Fitting a Minibinder to RusA

How does a small protein cover a surface that is greasy in one place and charged in the next? Aromatic rings favor burial, while polar groups give up water reluctantly unless offered a partner. This site on the crossover junction endodeoxyribonuclease RusA presents both, and our 81-residue minibinder meets them mainly with four strands.

The target sequence is: MTQIFIAGNVPSSKNSKRIARIKNKRGNIVATRLINSEVVEKYLKTYAFQWHFAGNVAEFHRQIKGKEKPYRIGFYFIRDSRRKFDYINAMQLPCDLMVKAGWIDDDNANEIIPVCLGYEVDKGNAGVRIEVLE

The starting binder is: EEIVGPNHLEMTIEDKDGEKVEVQGVIHPDRVVVNMGLVSGRVRYARLPLDKDESLREQIKRIRKEIKRLIDEAEEEEAAQ

Backbone model:
């Protein structure tokens, strides 16, 4: 089974949003917005384009061909450090990006079953391997 | 244009049969991680070293040649089955 590889350490998205306070030139708060965390924002700027690469999308669609929903999607994480992370939460951003890039219609329970296949630490090769399971 | 973002490489490689292969890469300080898309029906990846002593232009030329070689090798291996 071919594994799709997306480079870049996937952030644990437990705190994927933060409150930003917009100030005027005098320093007064004039707006409050909910924005991505700095870690998620950096990941998106650096690595998100890979999720839209036609080869990855085509390979995923090849793997789901002939299967019924919900699709069982295995995620294997390659971490860039031994820092503690919640790998169950780490599947959230990948699933969101898969929906946005057209791999899947939605990421609800009728559409997919995300399966964590485990992780390893390899500083130079951080990323996630994705495959459709039987 | 090969560099399409801060660390995003894109290029089109023409294989030995004249078919165009879309390639993308993630640029790190010491390497590029390359996704060669579907080559002979399977997605393929490579890690190619970067040399800080080379100009960016020269590194891109070298990387393009190496990627083409890898694509052509993969196609030759498939055809030899």
């Amino acid at each position: 089974m071919t594994q799709i590889f997306i480079a870049g350490n996937v952030p644990s998205s437990k705190n994927s949003k933060r409150i930003a306070r917009i100030k005027n030139k005098r320093g007064n708060i004039v707006a409050t917005r909910l924005i991505n965390s700095e870690v998620v924002e950096k990941y998106l700027k650096t690595y998100a384009f890979q999720w839209h690469f036609a080869g990855n999308v085509a390979e995923f669609h090849r793997q789901i061909k002939g299967k019924e929903k919900p699709y069982r999607i295995g995620f294997y994480f390659i971490r860039d450090s031994r820092r503690k992370f919640d790998y169950i939460n780490a599947m959230q951003l990948p699933c969101d990006l898969m929906v946005k890039a057209g791999w899947i219609d939605d990421d609800n329970a009728n559409e997919i079953i995300p399966v964590c296949l485990g992780y390893e630490v390899d500083k130079g090769n951080a990323g996630v391997r994705i495959e459709v399971l039987e | 244009e090969e560099i399409v973002g801060p660390n995003h490489l894109e290029m089109t490689i023409e294989d030995k049969d004249g078919e165009k292969v879309e390639v993308q890469g993630v640029i790190h300080p010491d390497r590029v991680v390359v996704n060669m898309g579907l080559v002979s029906g399977r997605v393929r990846y490579a890690r190619l070293p970067l040399d800080k002593d080379e100009s960016l232009r020269e590194q891109i030329k070298r990387i393009r040649k190496e990627i083409k070689r890898l694509i052509d090798e993969a196609e030759e291996e498939e055809a030899a089955q």

All structures and outcomes here are computed, and none has been checked by experiment. Each variant is made from and compared with the template, meaning the best design so far, initially the starting binder.

Q: Binder Arg42 hydrogen-bonds to target Thr2 and lies near target Arg62, while binder Arg47 hydrogen-bonds to target Asn125. Can you tell me how binding shifts with phenylalanine in place of Arg42 and glutamine in place of Arg47?

A: It is predicted to shift downward. No reliable pose emerges, and we cannot divide the blame between these fourth-strand replacements.

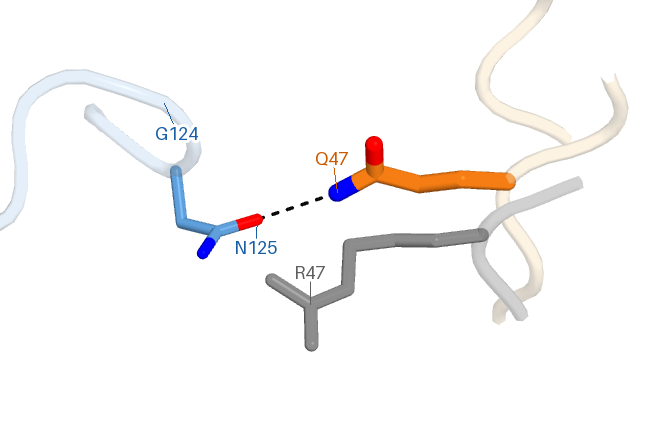
Glutamine (orange) in place of Arg47 (gray), with target Gly124 and Asn125 in blue. Dashes in these pictures mark polar contacts in a single prediction; only those that persist from model to model count as bonds in the text.

Q: On that strand, Gly41 grazes target Arg62, and Arg47 rests against target Asn125. How do isoleucine in place of Gly41 and alanine in place of Arg47 change affinity?

A: They probably lower it, by prediction. The new contacts are uncertain, and either added bulk or the missing arginine could be responsible.

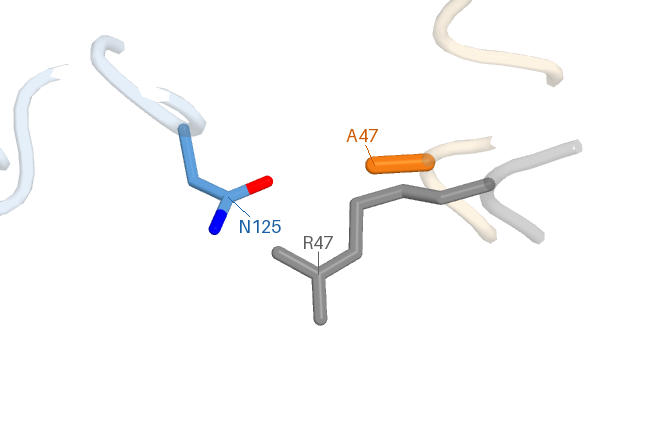
Alanine in place of Arg47, with target Asn125.

Q: His8, on the binder's first strand, lies against target Phe49. How does glutamine in its place alter recognition?

A: Modelled recognition is essentially unchanged. Glutamine also lies against Phe49, suggesting that this contact needs no ring.

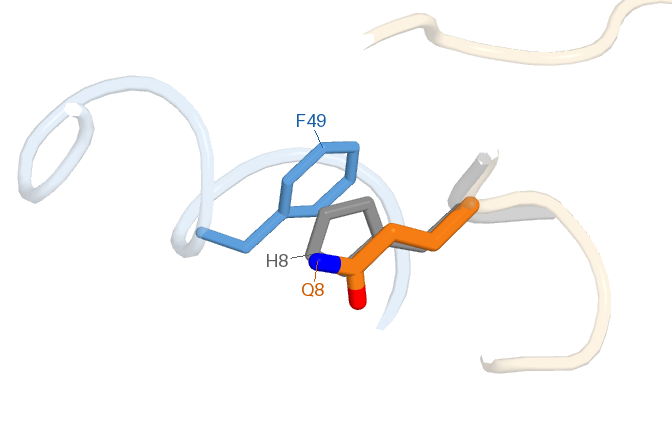
Glutamine in place of His8, with target Phe49.

Q: Arg31, on the binder's third strand, touches target Gly124 and hydrogen-bonds to its backbone. Is the variant with valine in place of Arg31 predicted to bind better?

A: No, it is predicted worse. Its pose is unresolved, but valine's short side chain cannot donate a hydrogen bond, which plausibly costs it the link to this target loop.

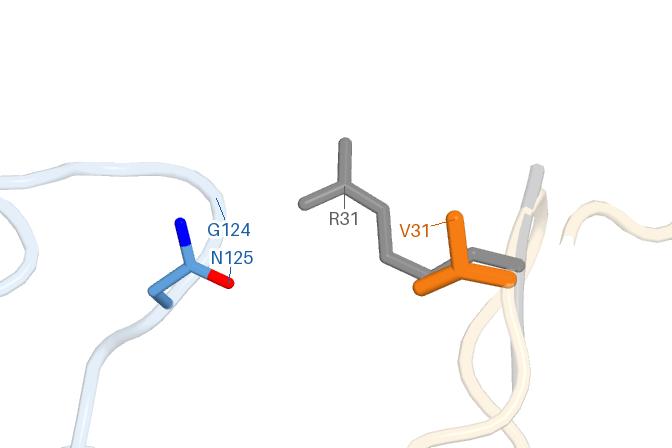
Valine in place of Arg31, with target Gly124 and Asn125.

Q: Val43, on the binder's fourth strand, sits against Glu59 of a target helix. Does phenylalanine in place of Val43 compromise binding?

A: Yes, predicted binding suffers. The ring may be too large for the space beside the helix, though we have no dependable structure to show it.

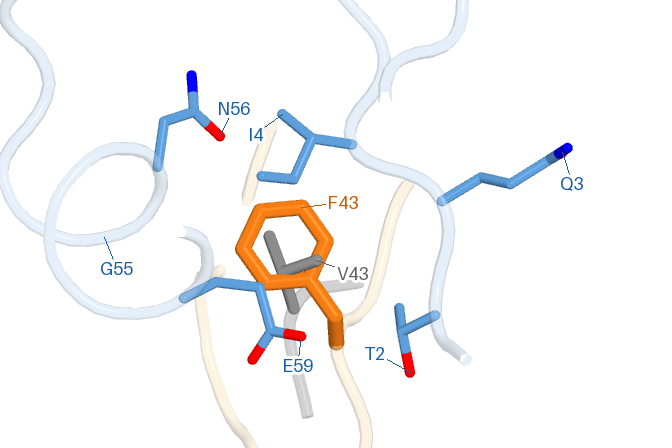
Phenylalanine in place of Val43, with target residues including Ile4, Gly55, Asn56 and Glu59.

Q: Glu22, on the binder's second strand, brushes target Phe53, and Arg47 hydrogen-bonds to target Asn125. Which way, if any, does binding shift with arginine in place of Glu22 and lysine in place of Arg47?

A: The computed shift is downward. Reversing a charge is the more drastic change, but this pair, with no settled pose, isolates neither replacement.

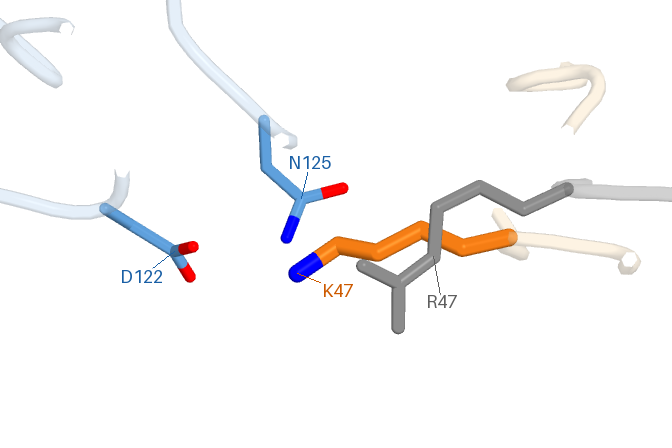
Lysine in place of Arg47, with target Asp122 and Asn125.

Q: How does valine in place of Arg47 alone, at that same contact with target Asn125, change affinity?

A: Predicted affinity stays about level, so we keep the template. The pose is uncertain, but valine cannot make arginine's hydrogen bond, so that bond looks dispensable. Suspicion in the earlier pairs turns toward the other replacements, without proof.

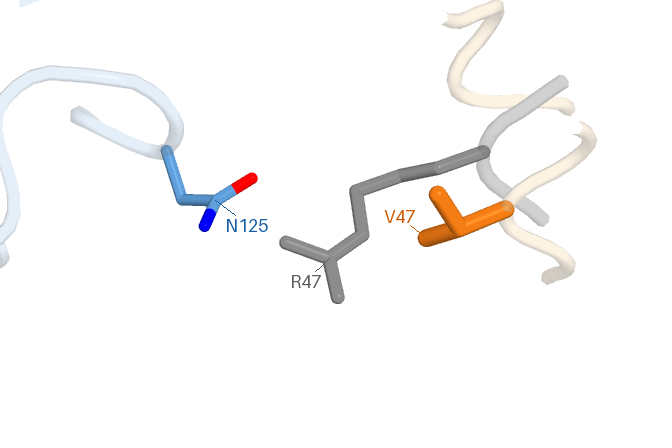
Valine in place of Arg47, with target Asn125.

Q: Binder Gln24 lies against target Phe49 and Phe53, while binder Leu38 skims target Gly55, Ala58 and Glu59. How do methionine in place of Gln24 and valine in place of Leu38 alter recognition?

A: Predicted recognition worsens. Methionine might seem suited to aromatic neighbors, but with a second replacement and no trustworthy pose, the cause stays open.

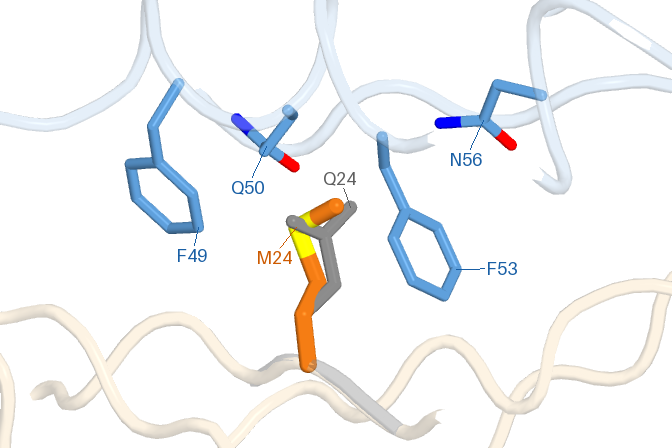
Methionine in place of Gln24, with target Phe49, Gln50, Phe53 and Asn56.

Q: Gly25, on the binder's second strand, only just reaches target Phe49. Is glutamate in its place expected to make a better binder?

A: No, a worse one is expected. No contacts can be assigned with confidence. Perhaps a charged side chain fits poorly where the strand previously has none.

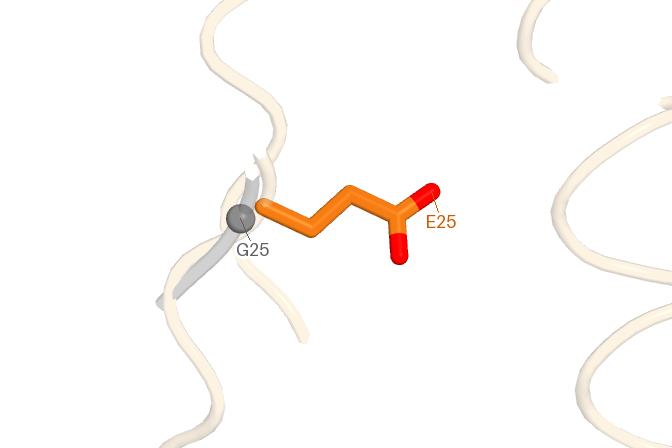
Glutamate in place of Gly25, with no target residue close enough to draw.

Q: Glu2, in a binder loop, has no lasting target contact, and Arg31 hydrogen-bonds to the backbone of target Gly124. Do aspartate in place of Glu2 and lysine in place of Arg31 compromise binding?

A: No, they bring a large predicted improvement, and both enter the template. Asp2 still has no steady partner, while Lys31 keeps the hydrogen bond without pressing against Gly124. Binder Leu38 settles against target Glu59, and binder Val26 leaves target Ala7. Its location makes lysine the likelier contributor, but no variant tests it alone.

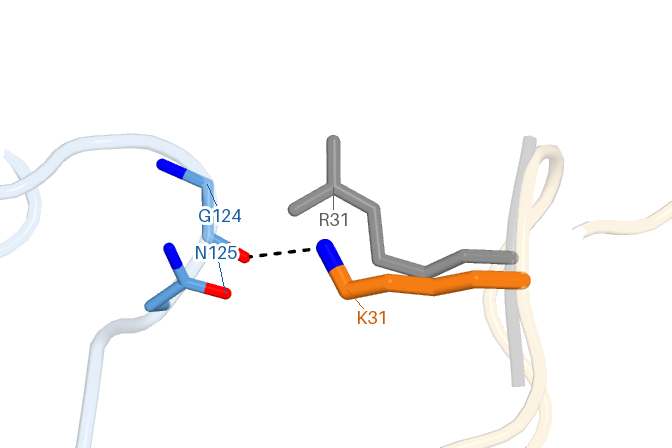
Lysine in place of Arg31, with target Gly124 and Asn125.

Q: His28, on the binder's second strand, makes glancing contact with target Tyr47. Can you say how binding shifts with leucine in its place?

A: It shifts upward in the prediction, and Leu28 joins the template. Leucine meets target Ala7, whose methyl group plausibly suits a nonpolar neighbor. Elsewhere, binder Tyr45 trades target Ile4 for Thr2, and binder Arg42 approaches target Arg62. Binder Asn35 and Leu38 lose their contacts with target Phe53 and Glu59, respectively.

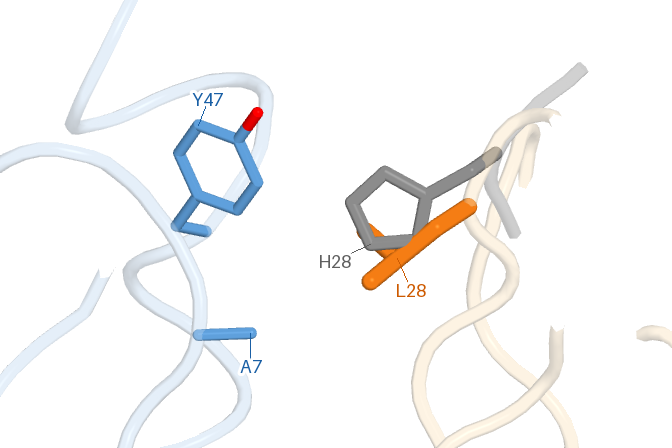
Leucine in place of His28, with target Ala7 and Tyr47.

Q: Binder His8 now touches both Phe49 and Phe53 of the target. How does glutamine in place of His8 change affinity in this template?

A: It probably leaves it unchanged, the prediction says, and His8 stays. Glutamine reaches both rings, so it again appears an adequate substitute.

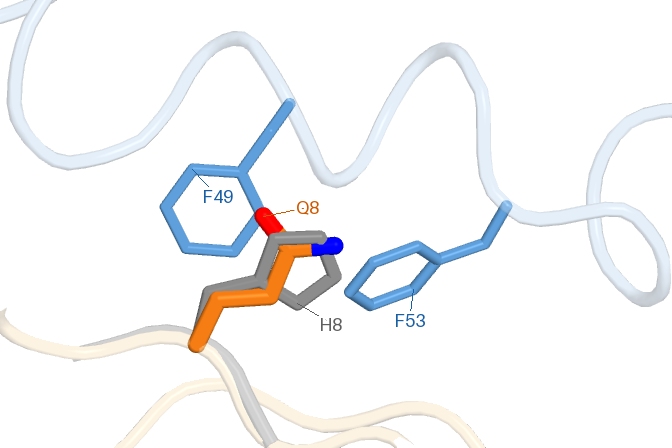
Glutamine in place of His8, with target Phe49 and Phe53.

Q: Binder Arg42 rests against target Arg62, positive beside positive. How does aspartate in place of Arg42 alter recognition?

A: Modelled recognition worsens. Asp42 forms a salt bridge with Arg62 but also sits near the target's negative Glu59, and binder Tyr45 loses target Thr2. The reversal may simply exchange one repulsion for another while sacrificing arginine's packing.

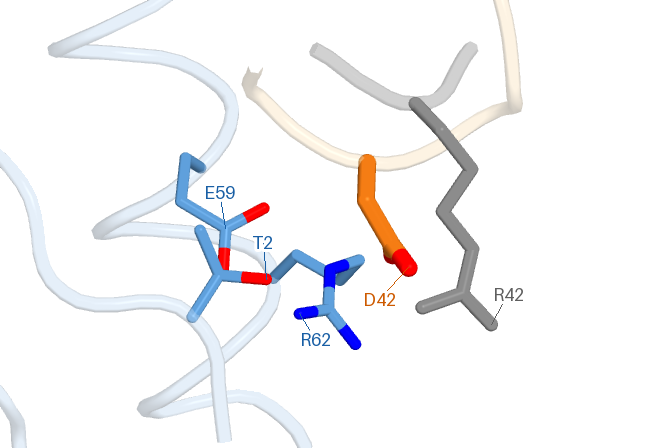
Aspartate in place of Arg42, with target Thr2, Glu59 and Arg62.

Q: Binder Val43 nestles against target Gly55 and Glu59. Is the variant with glutamine in its place predicted to be better?

A: No, it is predicted worse. Gln43 keeps Gly55 but loses Glu59, and binder Arg42 moves away from the charge of target Arg62. Taken with the phenylalanine result, this suggests a preference for a compact nonpolar side chain.

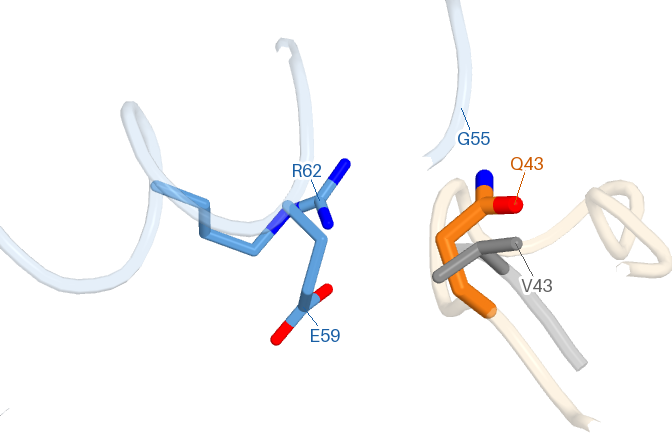
Glutamine in place of Val43, with target Gly55, Glu59 and Arg62.

Q: Consider binder His8 against target Phe49 and Phe53. Does tryptophan in its place compromise binding?

A: No, predicted binding matches the template, which we retain. Trp8 touches the same rings. Binder Leu28 gains target Tyr47, binder Asn35 regains Phe53, and binder Tyr45 moves from target Thr2 to Ile4. Added contact evidently need not bring an advantage.

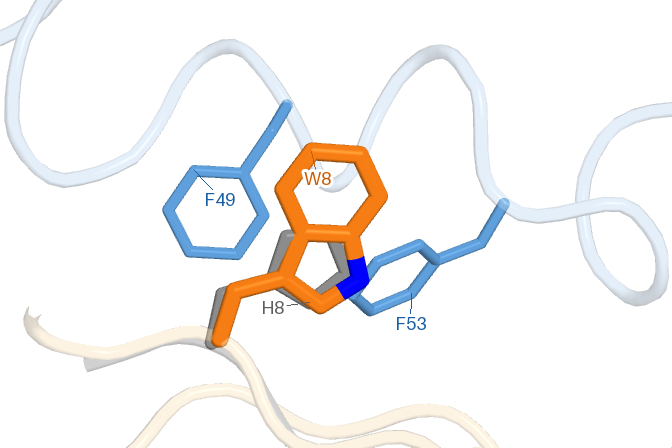
Tryptophan in place of His8, with target Phe49 and Phe53.

Q: Binder Arg42 still leans on target Arg62. Could you tell me how binding shifts, if at all, with lysine in place of Arg42?

A: The predicted shift is downward. Lysine keeps the charge but holds no steady target contact. Since aspartate also falls short, arginine's flat guanidinium group may offer packing that outweighs the repulsion.

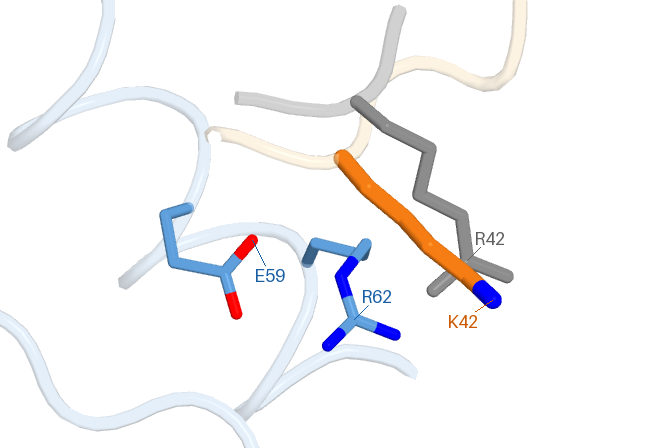
Lysine in place of Arg42, with target Glu59 and Arg62.

Q: Binder Val26 contacts target Phe49 and Gln50, and binder Val43 contacts target Gly55 and Glu59. How do asparagine in place of Val26 and tyrosine in place of Val43 change affinity?

A: They are predicted to lower it sharply, and no convincing pose remains. Polarity at 26 and bulk at 43 could each spoil a close fit, but their effects are not separated.

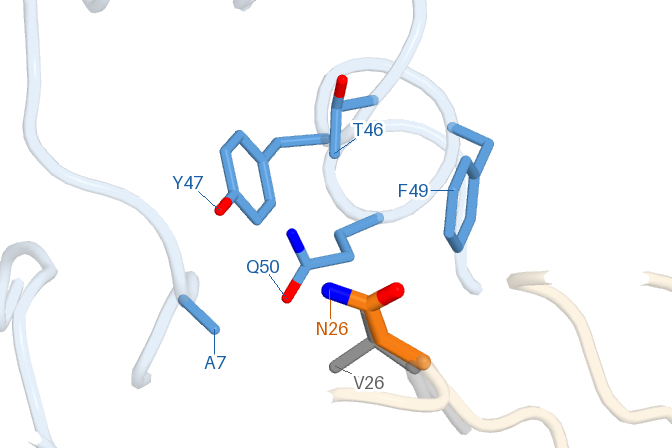
Asparagine in place of Val26, laid onto the earlier design's pose, with target Ala7, Thr46, Tyr47, Phe49 and Gln50.

Q: Tyr45, on the binder's fourth strand, touches target Thr2 and hydrogen-bonds to target Asn56. How does threonine in place of Tyr45 alter recognition?

A: Predicted recognition improves greatly, and this variant becomes the template. Thr45 sits against target Phe5, and the pose shifts. Binder Glu22 now meets target Phe53, while binder Gln24 gives up a hydrogen bond to the backbone of target Ala54 to lie against target Phe49 and bond to its backbone. Binder Asn7 loses Phe49, and binder His8 loses Phe53. A smaller residue well suited to strands probably lets the binder seat itself differently.

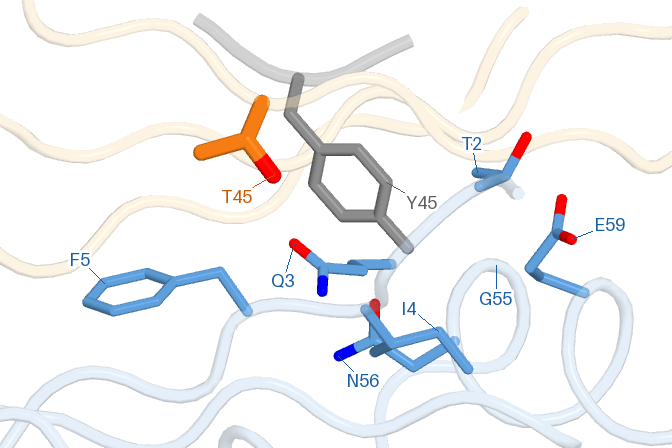
Threonine in place of Tyr45, with target residues including Thr2, Ile4, Phe5 and Asn56.

This last variant is the best overall, carrying Asp2, Lys31, Leu28 and Thr45. It is predicted to bind far better than the start, and its interface is modelled with confidence.

Its sequence is: EDIVGPNHLEMTIEDKDGEKVEVQGVILPDKVVVNMGLVSGRVRTARLPLDKDESLREQIKRIRKEIKRLIDEAEEEEAAQ

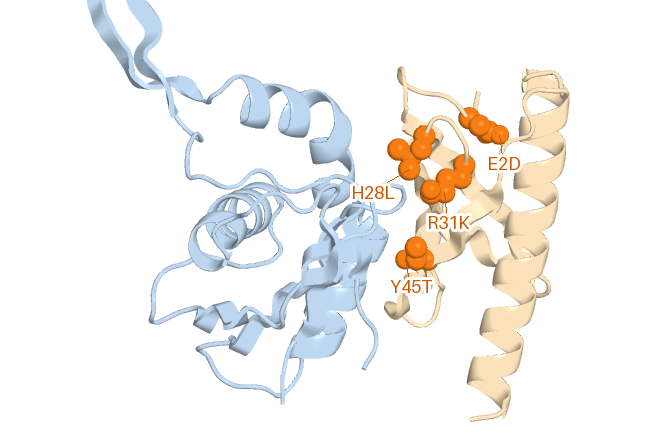
The final complex, with the target pale blue, the binder pale orange and side chains that differ from the start as orange spheres.

What, then, does RusA want from a binder? Around target Ala7, Tyr47 and Phe49, the predictions favor modest nonpolar side chains, with leucine at binder position 28 and, less certainly, valine at 26. They favor small threonine over tyrosine at 45, facing target Phe5, and compact valine at 43, against target Gly55 and Glu59.

Polar links complete the favored interface. Binder Lys31 reaches target Gly124 and Asn125, suggesting a need for a long hydrogen-bond donor, and binder Arg42 is preferred beside target Arg62 despite their like charges. Binder Asn7, Gln24 and Asn35 bond to the target backbone at Thr46, Phe49 and Phe5, respectively, though none is tested alone. Position 8 tolerates glutamine or tryptophan, and 47 appears to tolerate valine.

The predictions argue against larger residues at 43, glutamate at 25, valine at 31, and either aspartate or lysine at 42. At this site they seem to reward fit more than added bulk or an isolated salt bridge.